Biochemist: A loop aspartate stands out at this site on serine acetyltransferase from Hyphomicrobiales, a charge beside a stretch of valines. The binder is an antibody Fv, with heavy (HC) and light (LC) chains each numbered sequentially.

The target: MNIILRESAMQKIENELMRTVGLKQLVREDLEVNQRDWGRPGTRAAVVYRFGVWARSREHGLTRFIFSALHSLVNRYIRNVYGIEISPTAKIGRRLHIGHQGGIVIHRHATIGDDLLIRQGVTLGIGGIDRREFGPEFAPVLGDRVDLGVGAVVMGKVRIGNDVKIGPNAVVVTDVPDSTTVMAPPSRFMSRPKAD

The starting design: VH: EVKLQESGPSLVKPSQTLSLTCSVTGDSIEDGWWSWIRQFPGNRLEYMGFVLYRRVTYYNPSLKSRISITRDTSKNQYYLDLNSVTTEDTAVYYCANGGLAYWGQGTTVTVSS VL: DIELTQSPATLSVTPGNSVSISCRASQSLQIPSKENRLFWYQQKSHESPRLLIKYASTLLSGIPSRFSGSGSGTDFTLSINSVETEDLAVYFCQQSYQLPFTFGGGTKLEIK

Predicted structure:
Amino acid sequence: MNIILRESAMQKIENELMRTVGLKQLVREDLEVNQRDWGRPGTRAAVVYRFGVWARSREHGLTRFIFSALHSLVNRYIRNVYGIEISPTAKIGRRLHIGHQGGIVIHRHATIGDDLLIRQGVTLGIGGIDRREFGPEFAPVLGDRVDLGVGAVVMGKVRIGNDVKIGPNAVVVTDVPDSTTVMAPPSRFMSRPKAD
Amino acid sequence: EVKLQESGPSLVKPSQTLSLTCSVTGDSIEDGWWSWIRQFPGNRLEYMGFVLYRRVTYYNPSLKSRISITRDTSKNQYYLDLNSVTTEDTAVYYCANGGLAYWGQGTTVTVSS
Amino acid sequence: DIELTQSPATLSVTPGNSVSISCRASQSLQIPSKENRLFWYQQKSHESPRLLIKYASTLLSGIPSRFSGSGSGTDFTLSINSVETEDLAVYFCQQSYQLPFTFGGGTKLEIK
Repeated sequence: MNIILRESAMQKIENELMRTVGLKQLVREDLEVNQRDWGRPGTRAAVVYRFGVWARSREHGLTRFIFSALHSLVNRYIRNVYGIEISPTAKIGRRLHIGHQGGIVIHRHATIGDDLLIRQGVTLGIGGIDRREFGPEFAPVLGDRVDLGVGAVVMGKVRIGNDVKIGPNAVVVTDVPDSTTVMAPPSRFMSRPKAD
Repeated sequence: EVKLQESGPSLVKPSQTLSLTCSVTGDSIEDGWWSWIRQFPGNRLEYMGFVLYRRVTYYNPSLKSRISITRDTSKNQYYLDLNSVTTEDTAVYYCANGGLAYWGQGTTVTVSS
Repeated sequence: DIELTQSPATLSVTPGNSVSISCRASQSLQIPSKENRLFWYQQKSHESPRLLIKYASTLLSGIPSRFSGSGSGTDFTLSINSVETEDLAVYFCQQSYQLPFTFGGGTKLEIK
């Protein structure tokens, strides 16, 4: 088998932000919003994401393959140890702020604007709407300056506007207008049935 | 291809808990969005709720605190528990995926003394 | 909750003729990208609902081309061109604009 001709392993991706702003500046901005602390899992995850996008954007096939393989190894560590799962195919804007770690999933087709704040336990996913709609146009689209609270879930073909705050454990499966705060309902009290 | 199949009792007495199982084949339920819908006599459909990842659920407010939807990924099954049933809960119960594109065959549940 | 009002409740038609079923929503189902979060289902006797049309107008693969959907905002129409005897069913609209998802009351199509 000719490894150089295996298109899936060497697939170039196009990322307008990486092309116009560049790896160095994107990483610098990510570092600033993550408190300039390279030791934080969130910082490392953001940097590894940007490196992954950069690697998949290389023009030369051999270079793209080598750096993409390196990214895959490091990204596996980020995912398995820190619990932060981000694909280089996700389109995430400038200044990615990852507040904590653990249980963070950003779907590979998600599109997100600038200045995202994402906390632990947050899922941006596509599953459950319609398996026949598994593609980029069916993943969440988030605007700029979205603030995702602990454990929030954004699922399916939805648009989240700019300046939206999604509160802890809120479940968002429909569109949210700009400048809106979404809050989860209060806890429910549910009586357990007696045996028999 | 994804197939869903409901199972459980067809007759439940008032005040008891209705418990149904949906068995899913052809796909793993681990990453999916899984729903329950019921259809009353006279054809009216009501969306009951869903389960997403093991900790995330949604329940229709019309069911208040009576409903619970859970899952067991090792059995590839998810479940409906409806507490304190009345004759008004008599319906055909369907499981379905989140986009409501794949439905089970439905199971008829009658609530009567 | 978003109410979906279907009309008529019952519709009788001779095979070969065309019919239209109306669904009116209590609020707009159109998102900013102009997509409408409305779906059409067919339910034959003793069967579960079958998805026919997604997003108001997109016909699913495997559904006969005589079915079509139109409308936007609050007013939607399911059309069946040249009805066949196998189209005997109850037809429902459903919205996914907001939770809880809701269904129309159904329209029973009868074949004369």

What holds them together?

Structural biologist: All structures and binding effects here are computed predictions, with no laboratory measurement behind them. HC W33, F50, L52 and V56 cover target V153, M155, V171 and V173. That aspartate, D175, forms a salt bridge with LC R37. This design is our first baseline.

Biochemist: What does HC A101N/LC I31R do?

Structural biologist: Predicted binding is reduced. HC A101 grazes target D130, and LC I31 rests against D175. Arginine might seem to suit an aspartate, but the variant has no reliable pose to show what happens.

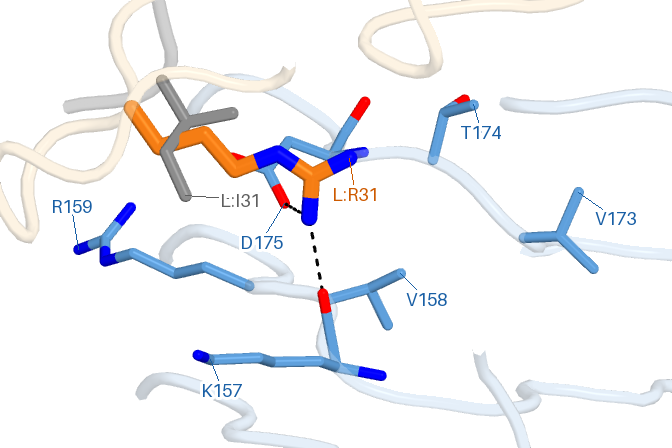
LC I31R near target K157, R159 and D175, with the old side chain gray, the new one orange and the target blue. Only one of the repeated predictions is pictured each time, with dashes for its possible hydrogen bonds; only those that persist from model to model count as bonds in the text.

Biochemist: And HC L100R/A101D, in CDR-H3?

Structural biologist: Predicted binding is essentially unchanged. L100 has no stable contact and A101 very little, so there may be little to lose. The new charges cannot be placed with confidence.

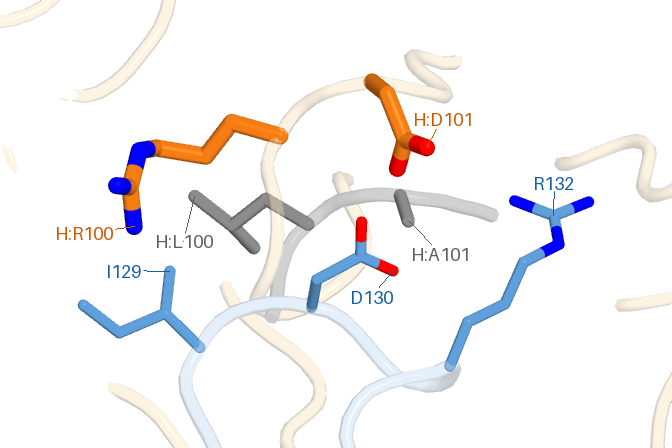
HC L100R/A101D near target I129, D130 and R132.

Biochemist: What about two phenylalanines, HC L100F/LC L99F?

Structural biologist: That is a predicted loss. LC L99 lies against target V173, where a ring might crowd, but the pose is uncertain and either swap could be responsible.

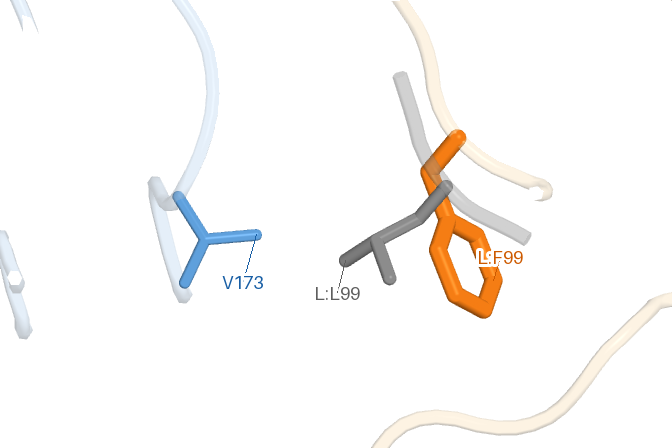
LC L99F beside target V173.

Biochemist: How does LC P32L/S33D fare, in CDR-L1?

Structural biologist: Predicted binding is improved, making this the baseline. Proline only brushes target D175, whereas leucine lightly reaches R159, I160, G161, V176 and P177. Serine has no lasting partner, but aspartate approaches R159, a plausible charge match. Elsewhere, HC S28 gains a backbone hydrogen bond to target R131, and HC N97 and LC K54 engage I129, so the benefit may be spread out.

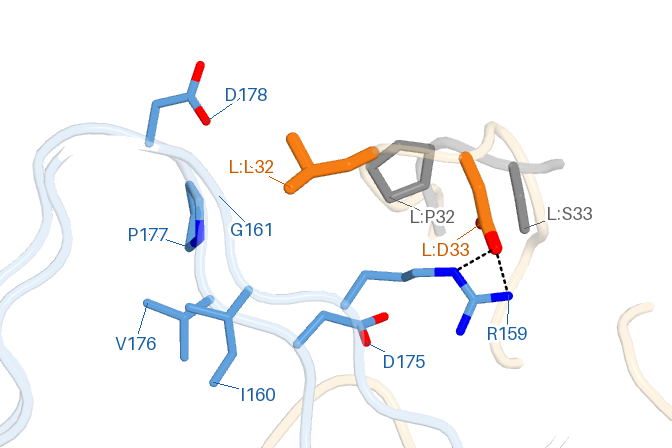
LC P32L/S33D near target R159, V176 and P177.

Biochemist: From there, HC L52F/LC D33G?

Structural biologist: It brings a large predicted loss. HC L52, in CDR-H2, sits against target M155, and glycine removes the acid near R159. Without a dependable pose, I cannot divide the blame.

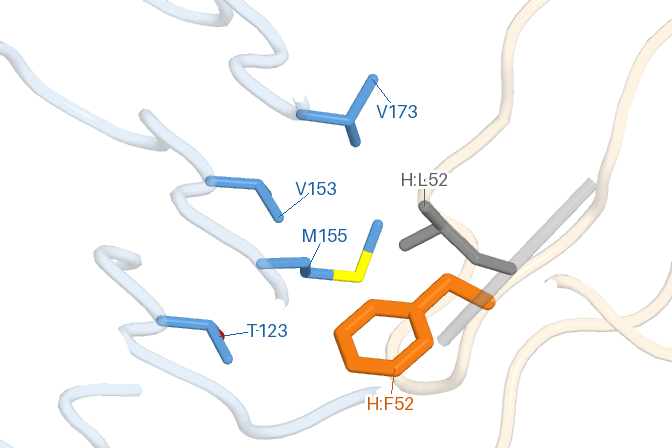
HC L52F near target V153, M155 and V173.

Biochemist: And HC L52F/LC Q98N?

Structural biologist: This is expected to reduce affinity too, though less. LC Q98 only skims target T174. The pose is unresolved, but the shared phenylalanine may be too bulky beside M155.

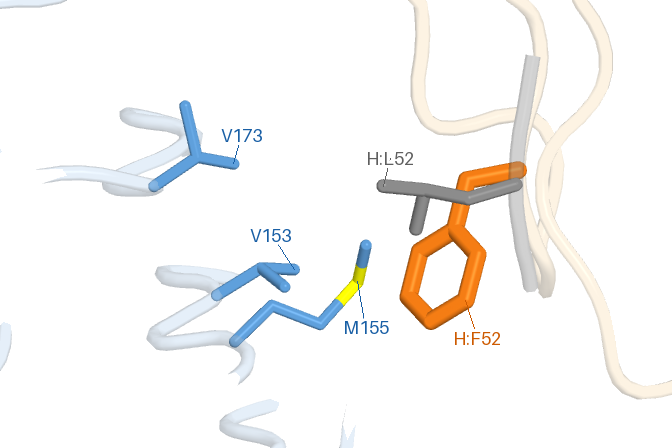
HC L52F beside target V153 and M155.

Biochemist: What happens with HC F50E/Y102I?

Structural biologist: Predicted binding is sharply reduced. F50 covers target V171 and V173, while Y102 hydrogen-bonds to D130. No clear pose emerges, but glutamate is a poor match for valines, and isoleucine lacks tyrosine's hydroxyl.

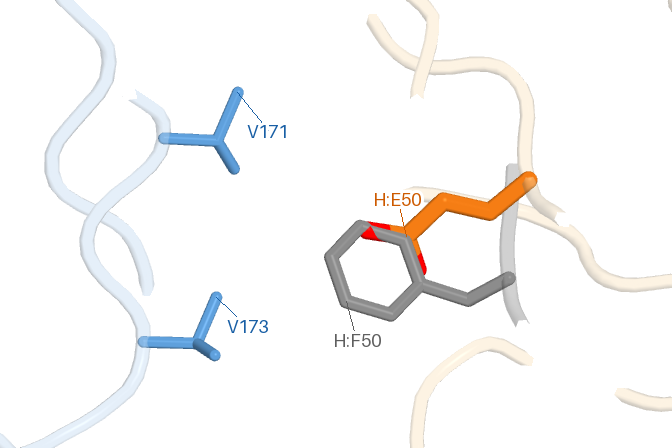
HC F50E facing target V171 and V173.

Biochemist: How about HC F50L/Y53D?

Structural biologist: The predicted loss is large. Y53 lies against target T123 and M155. The new arrangement is uncertain, though aspartate would put a charge on largely nonpolar surface.

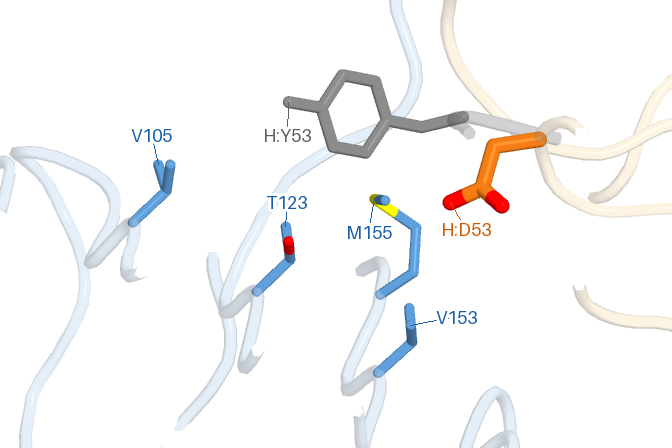
HC Y53D near target T123, V153 and M155.

Biochemist: And two isoleucines, HC L52I/LC F101I?

Structural biologist: Predicted binding is reduced. The branching changes beside target M155, and a ring resting on T174 disappears. Shape may matter as well as hydrophobicity, although no trustworthy pose confirms it.

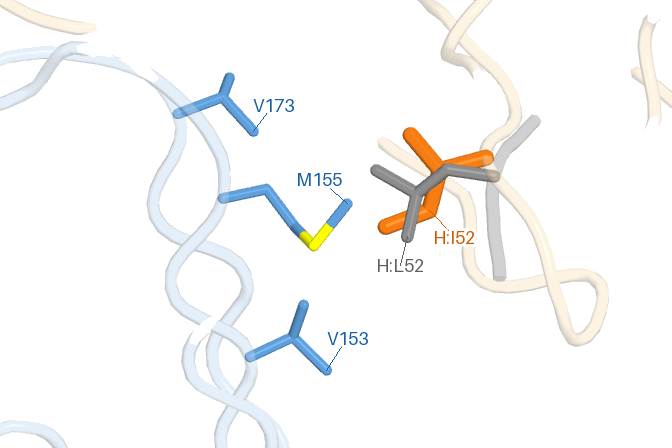
HC L52I near target V153, M155 and V173.

Biochemist: What comes of HC D31N/LC K34S?

Structural biologist: A predicted gain, and it becomes the baseline. LC K34 has no steady partner, while serine hydrogen-bonds to target D175. Removing a positive charge near R159 may also help. HC position 31 shifts its faint contact from target R131 to G128. LC I31 picks up P177, while HC S28 loses its bond to R131. Neither swap is isolated.

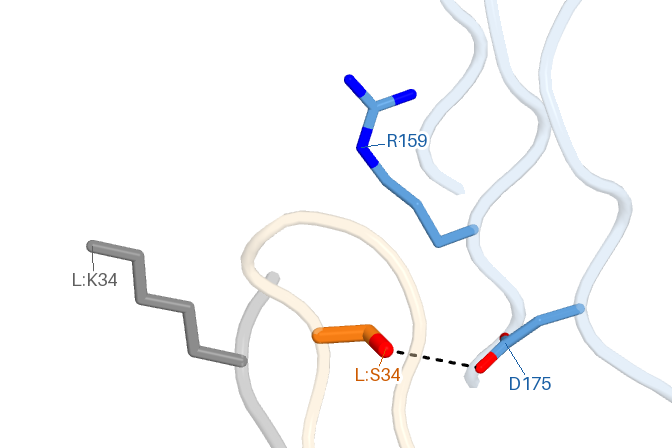
LC K34S near target R159 and D175, with the old binder laid onto the new pose.

Biochemist: What about HC R54T/LC L99R?

Structural biologist: That is expected to reduce affinity greatly. HC R54 hydrogen-bonds to the backbone of target G121, probably beyond threonine's reach. LC L99R puts a charge near V173. Both explanations are tentative, since the pose is unreliable.

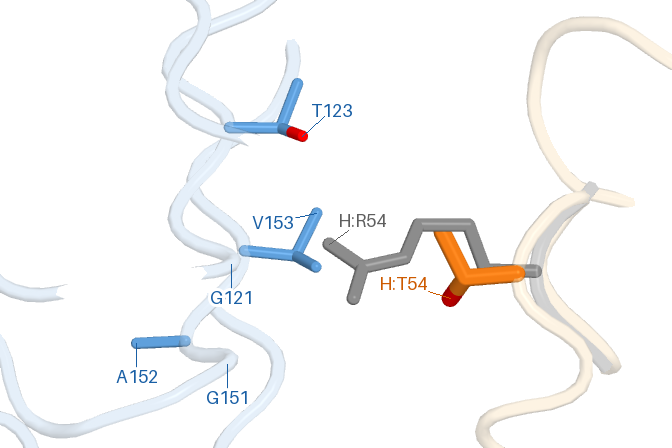
HC R54T near target G121 and T123.

Biochemist: And HC T57A/LC Y97R?

Structural biologist: Predicted binding is greatly improved, so both swaps join the baseline. HC position 57 has no stable contact either way. In CDR-L3, arginine brushes target T174 and D175 as tyrosine does, adding P177. Attraction to D175 is plausible, but such light contacts do not explain the size of the gain.

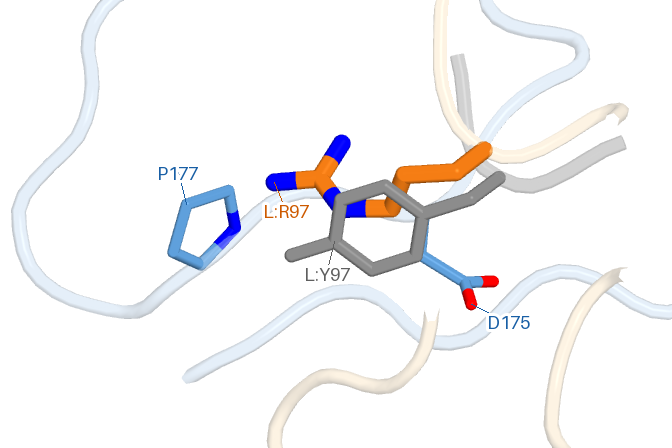
LC Y97R near target D175 and P177.

Biochemist: What does HC F50L/G99I give?

Structural biologist: Predicted binding is about the same, and the baseline stays. Leucine keeps target V173 but loses V171, which HC R55 picks up. Isoleucine trades glycine's backbone hydrogen bond to D130 for packing against F134. These changes may cancel. Tolerance of F50L here also points to Y53D in the earlier loss, though the baseline differs.

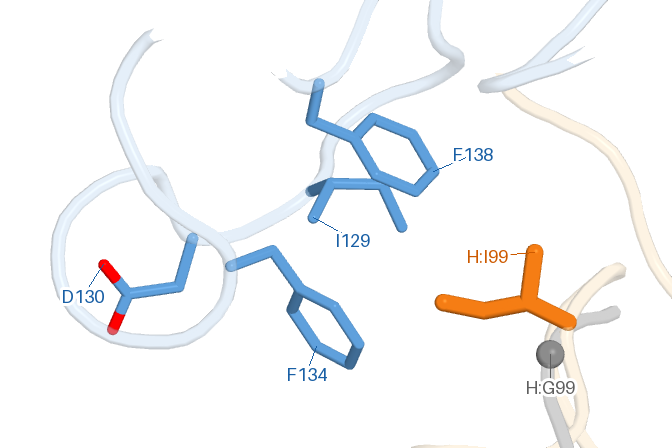
HC G99I near target D130, F134 and F138.

Biochemist: How does HC N31L/LC I31H do?

Structural biologist: Predicted binding is much reduced. Histidine keeps isoleucine's contacts with target D175, V176 and P177, and adds hydrogen bonds to the R159 and V176 backbones. But LC D33 loses the salt bridge it makes with R159 in the baseline, and LC S34 loses both R159 and D175. The new bonds may cost better ones. The HC swap also moves a faint contact from G127 and I129 to M155.

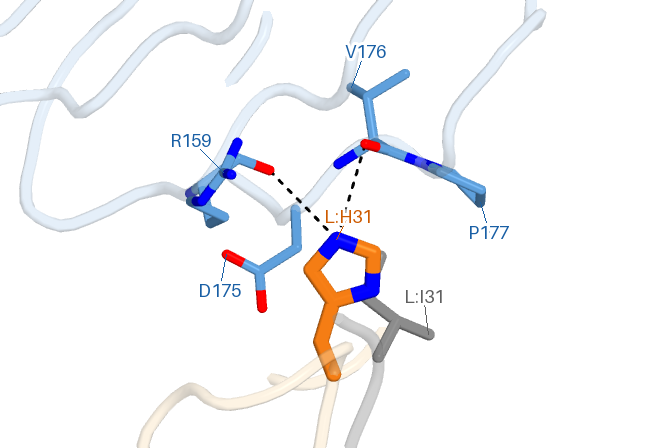
LC I31H among target R159, D175, V176 and P177.

Biochemist: And HC Y53L/LC L99I?

Structural biologist: The pair is expected to reduce affinity. HC Y53 now rests on target I126, whereas leucine meets V153 instead. LC I99 sits more firmly on T174 but leaves V173. Losing the ring's reach may outweigh that firmer contact.

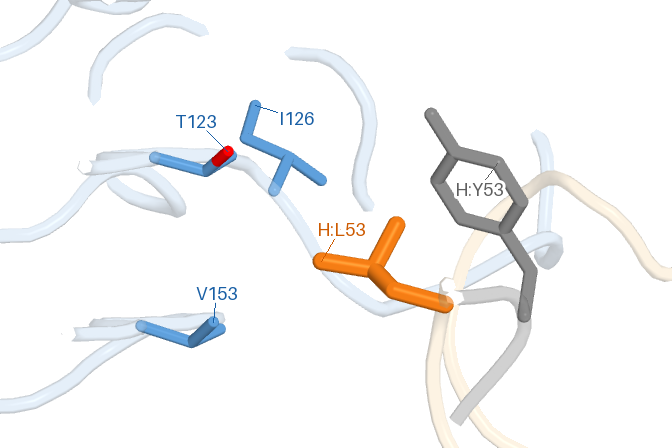
HC Y53L near target T123, I126 and V153.

Biochemist: What about reverting with LC D33S/R97Y?

Structural biologist: It gives a large predicted loss. Serine abandons the salt bridge to target R159, and tyrosine no longer reaches P177. HC W33 also loses M155, while LC K54 gains a salt bridge to E133. Charge matching probably matters here, though the two swaps cannot be separated.

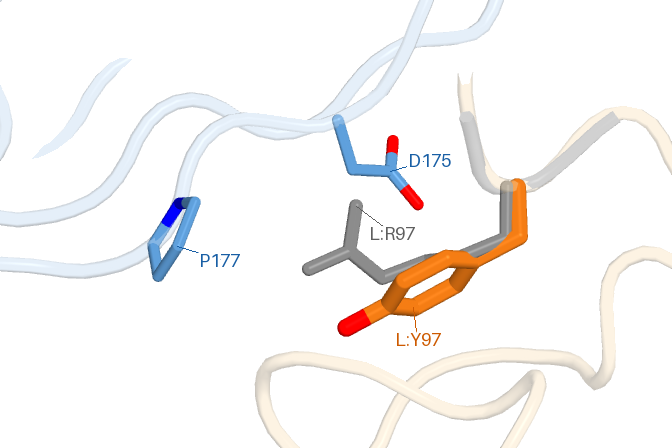
LC R97Y near target D175 and P177.

Biochemist: Which design is best overall?

Structural biologist: The one carrying HC D31N/T57A and LC P32L/S33D/K34S/Y97R. Its predicted binding is greatly improved over the start, with a confidently modelled interface.

Its sequence: VH: EVKLQESGPSLVKPSQTLSLTCSVTGDSIENGWWSWIRQFPGNRLEYMGFVLYRRVAYYNPSLKSRISITRDTSKNQYYLDLNSVTTEDTAVYYCANGGLAYWGQGTTVTVSS VL: DIELTQSPATLSVTPGNSVSISCRASQSLQILDSENRLFWYQQKSHESPRLLIKYASTLLSGIPSRFSGSGSGTDFTLSINSVETEDLAVYFCQQSRQLPFTFGGGTKLEIK

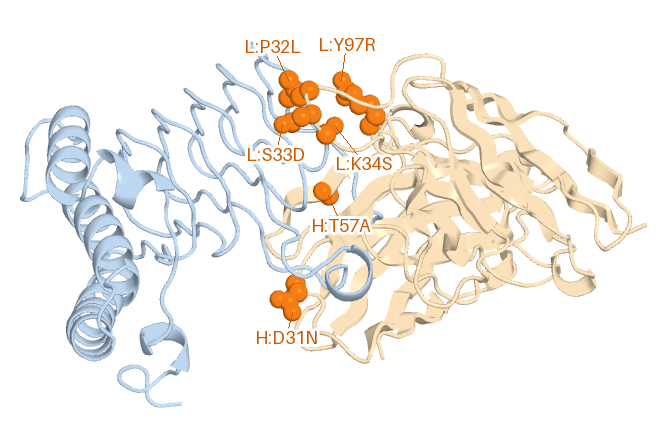
The final complex, with the target pale blue, the binder pale orange and the changed side chains as orange spheres.

Biochemist: So what does this target want?

Structural biologist: The predictions favor nonpolar cover for target V153, M155, V171 and V173, supplied by HC W33, F50, L52 and V56, with leucine preferred at 52 and tyrosine at 53 reaching I126. HC N97, G99 and Y102 provide hydrogen bonds to target D130 and E133, while LC F39 and Y55 set rings against F134.

At the charged loops, they favor an acid at LC 33 for target R159, and serine at LC 34 and arginine at LC 37 for D175, with another arginine nearby at LC 97. Nonpolar LC I31 and L32 complete that contact. They disfavor charges on the hydrophobic patch, extra bulk at HC 52, and new bonds that displace the CDR-L1 network. Since every variant pairs two swaps, these single-position preferences remain inferences.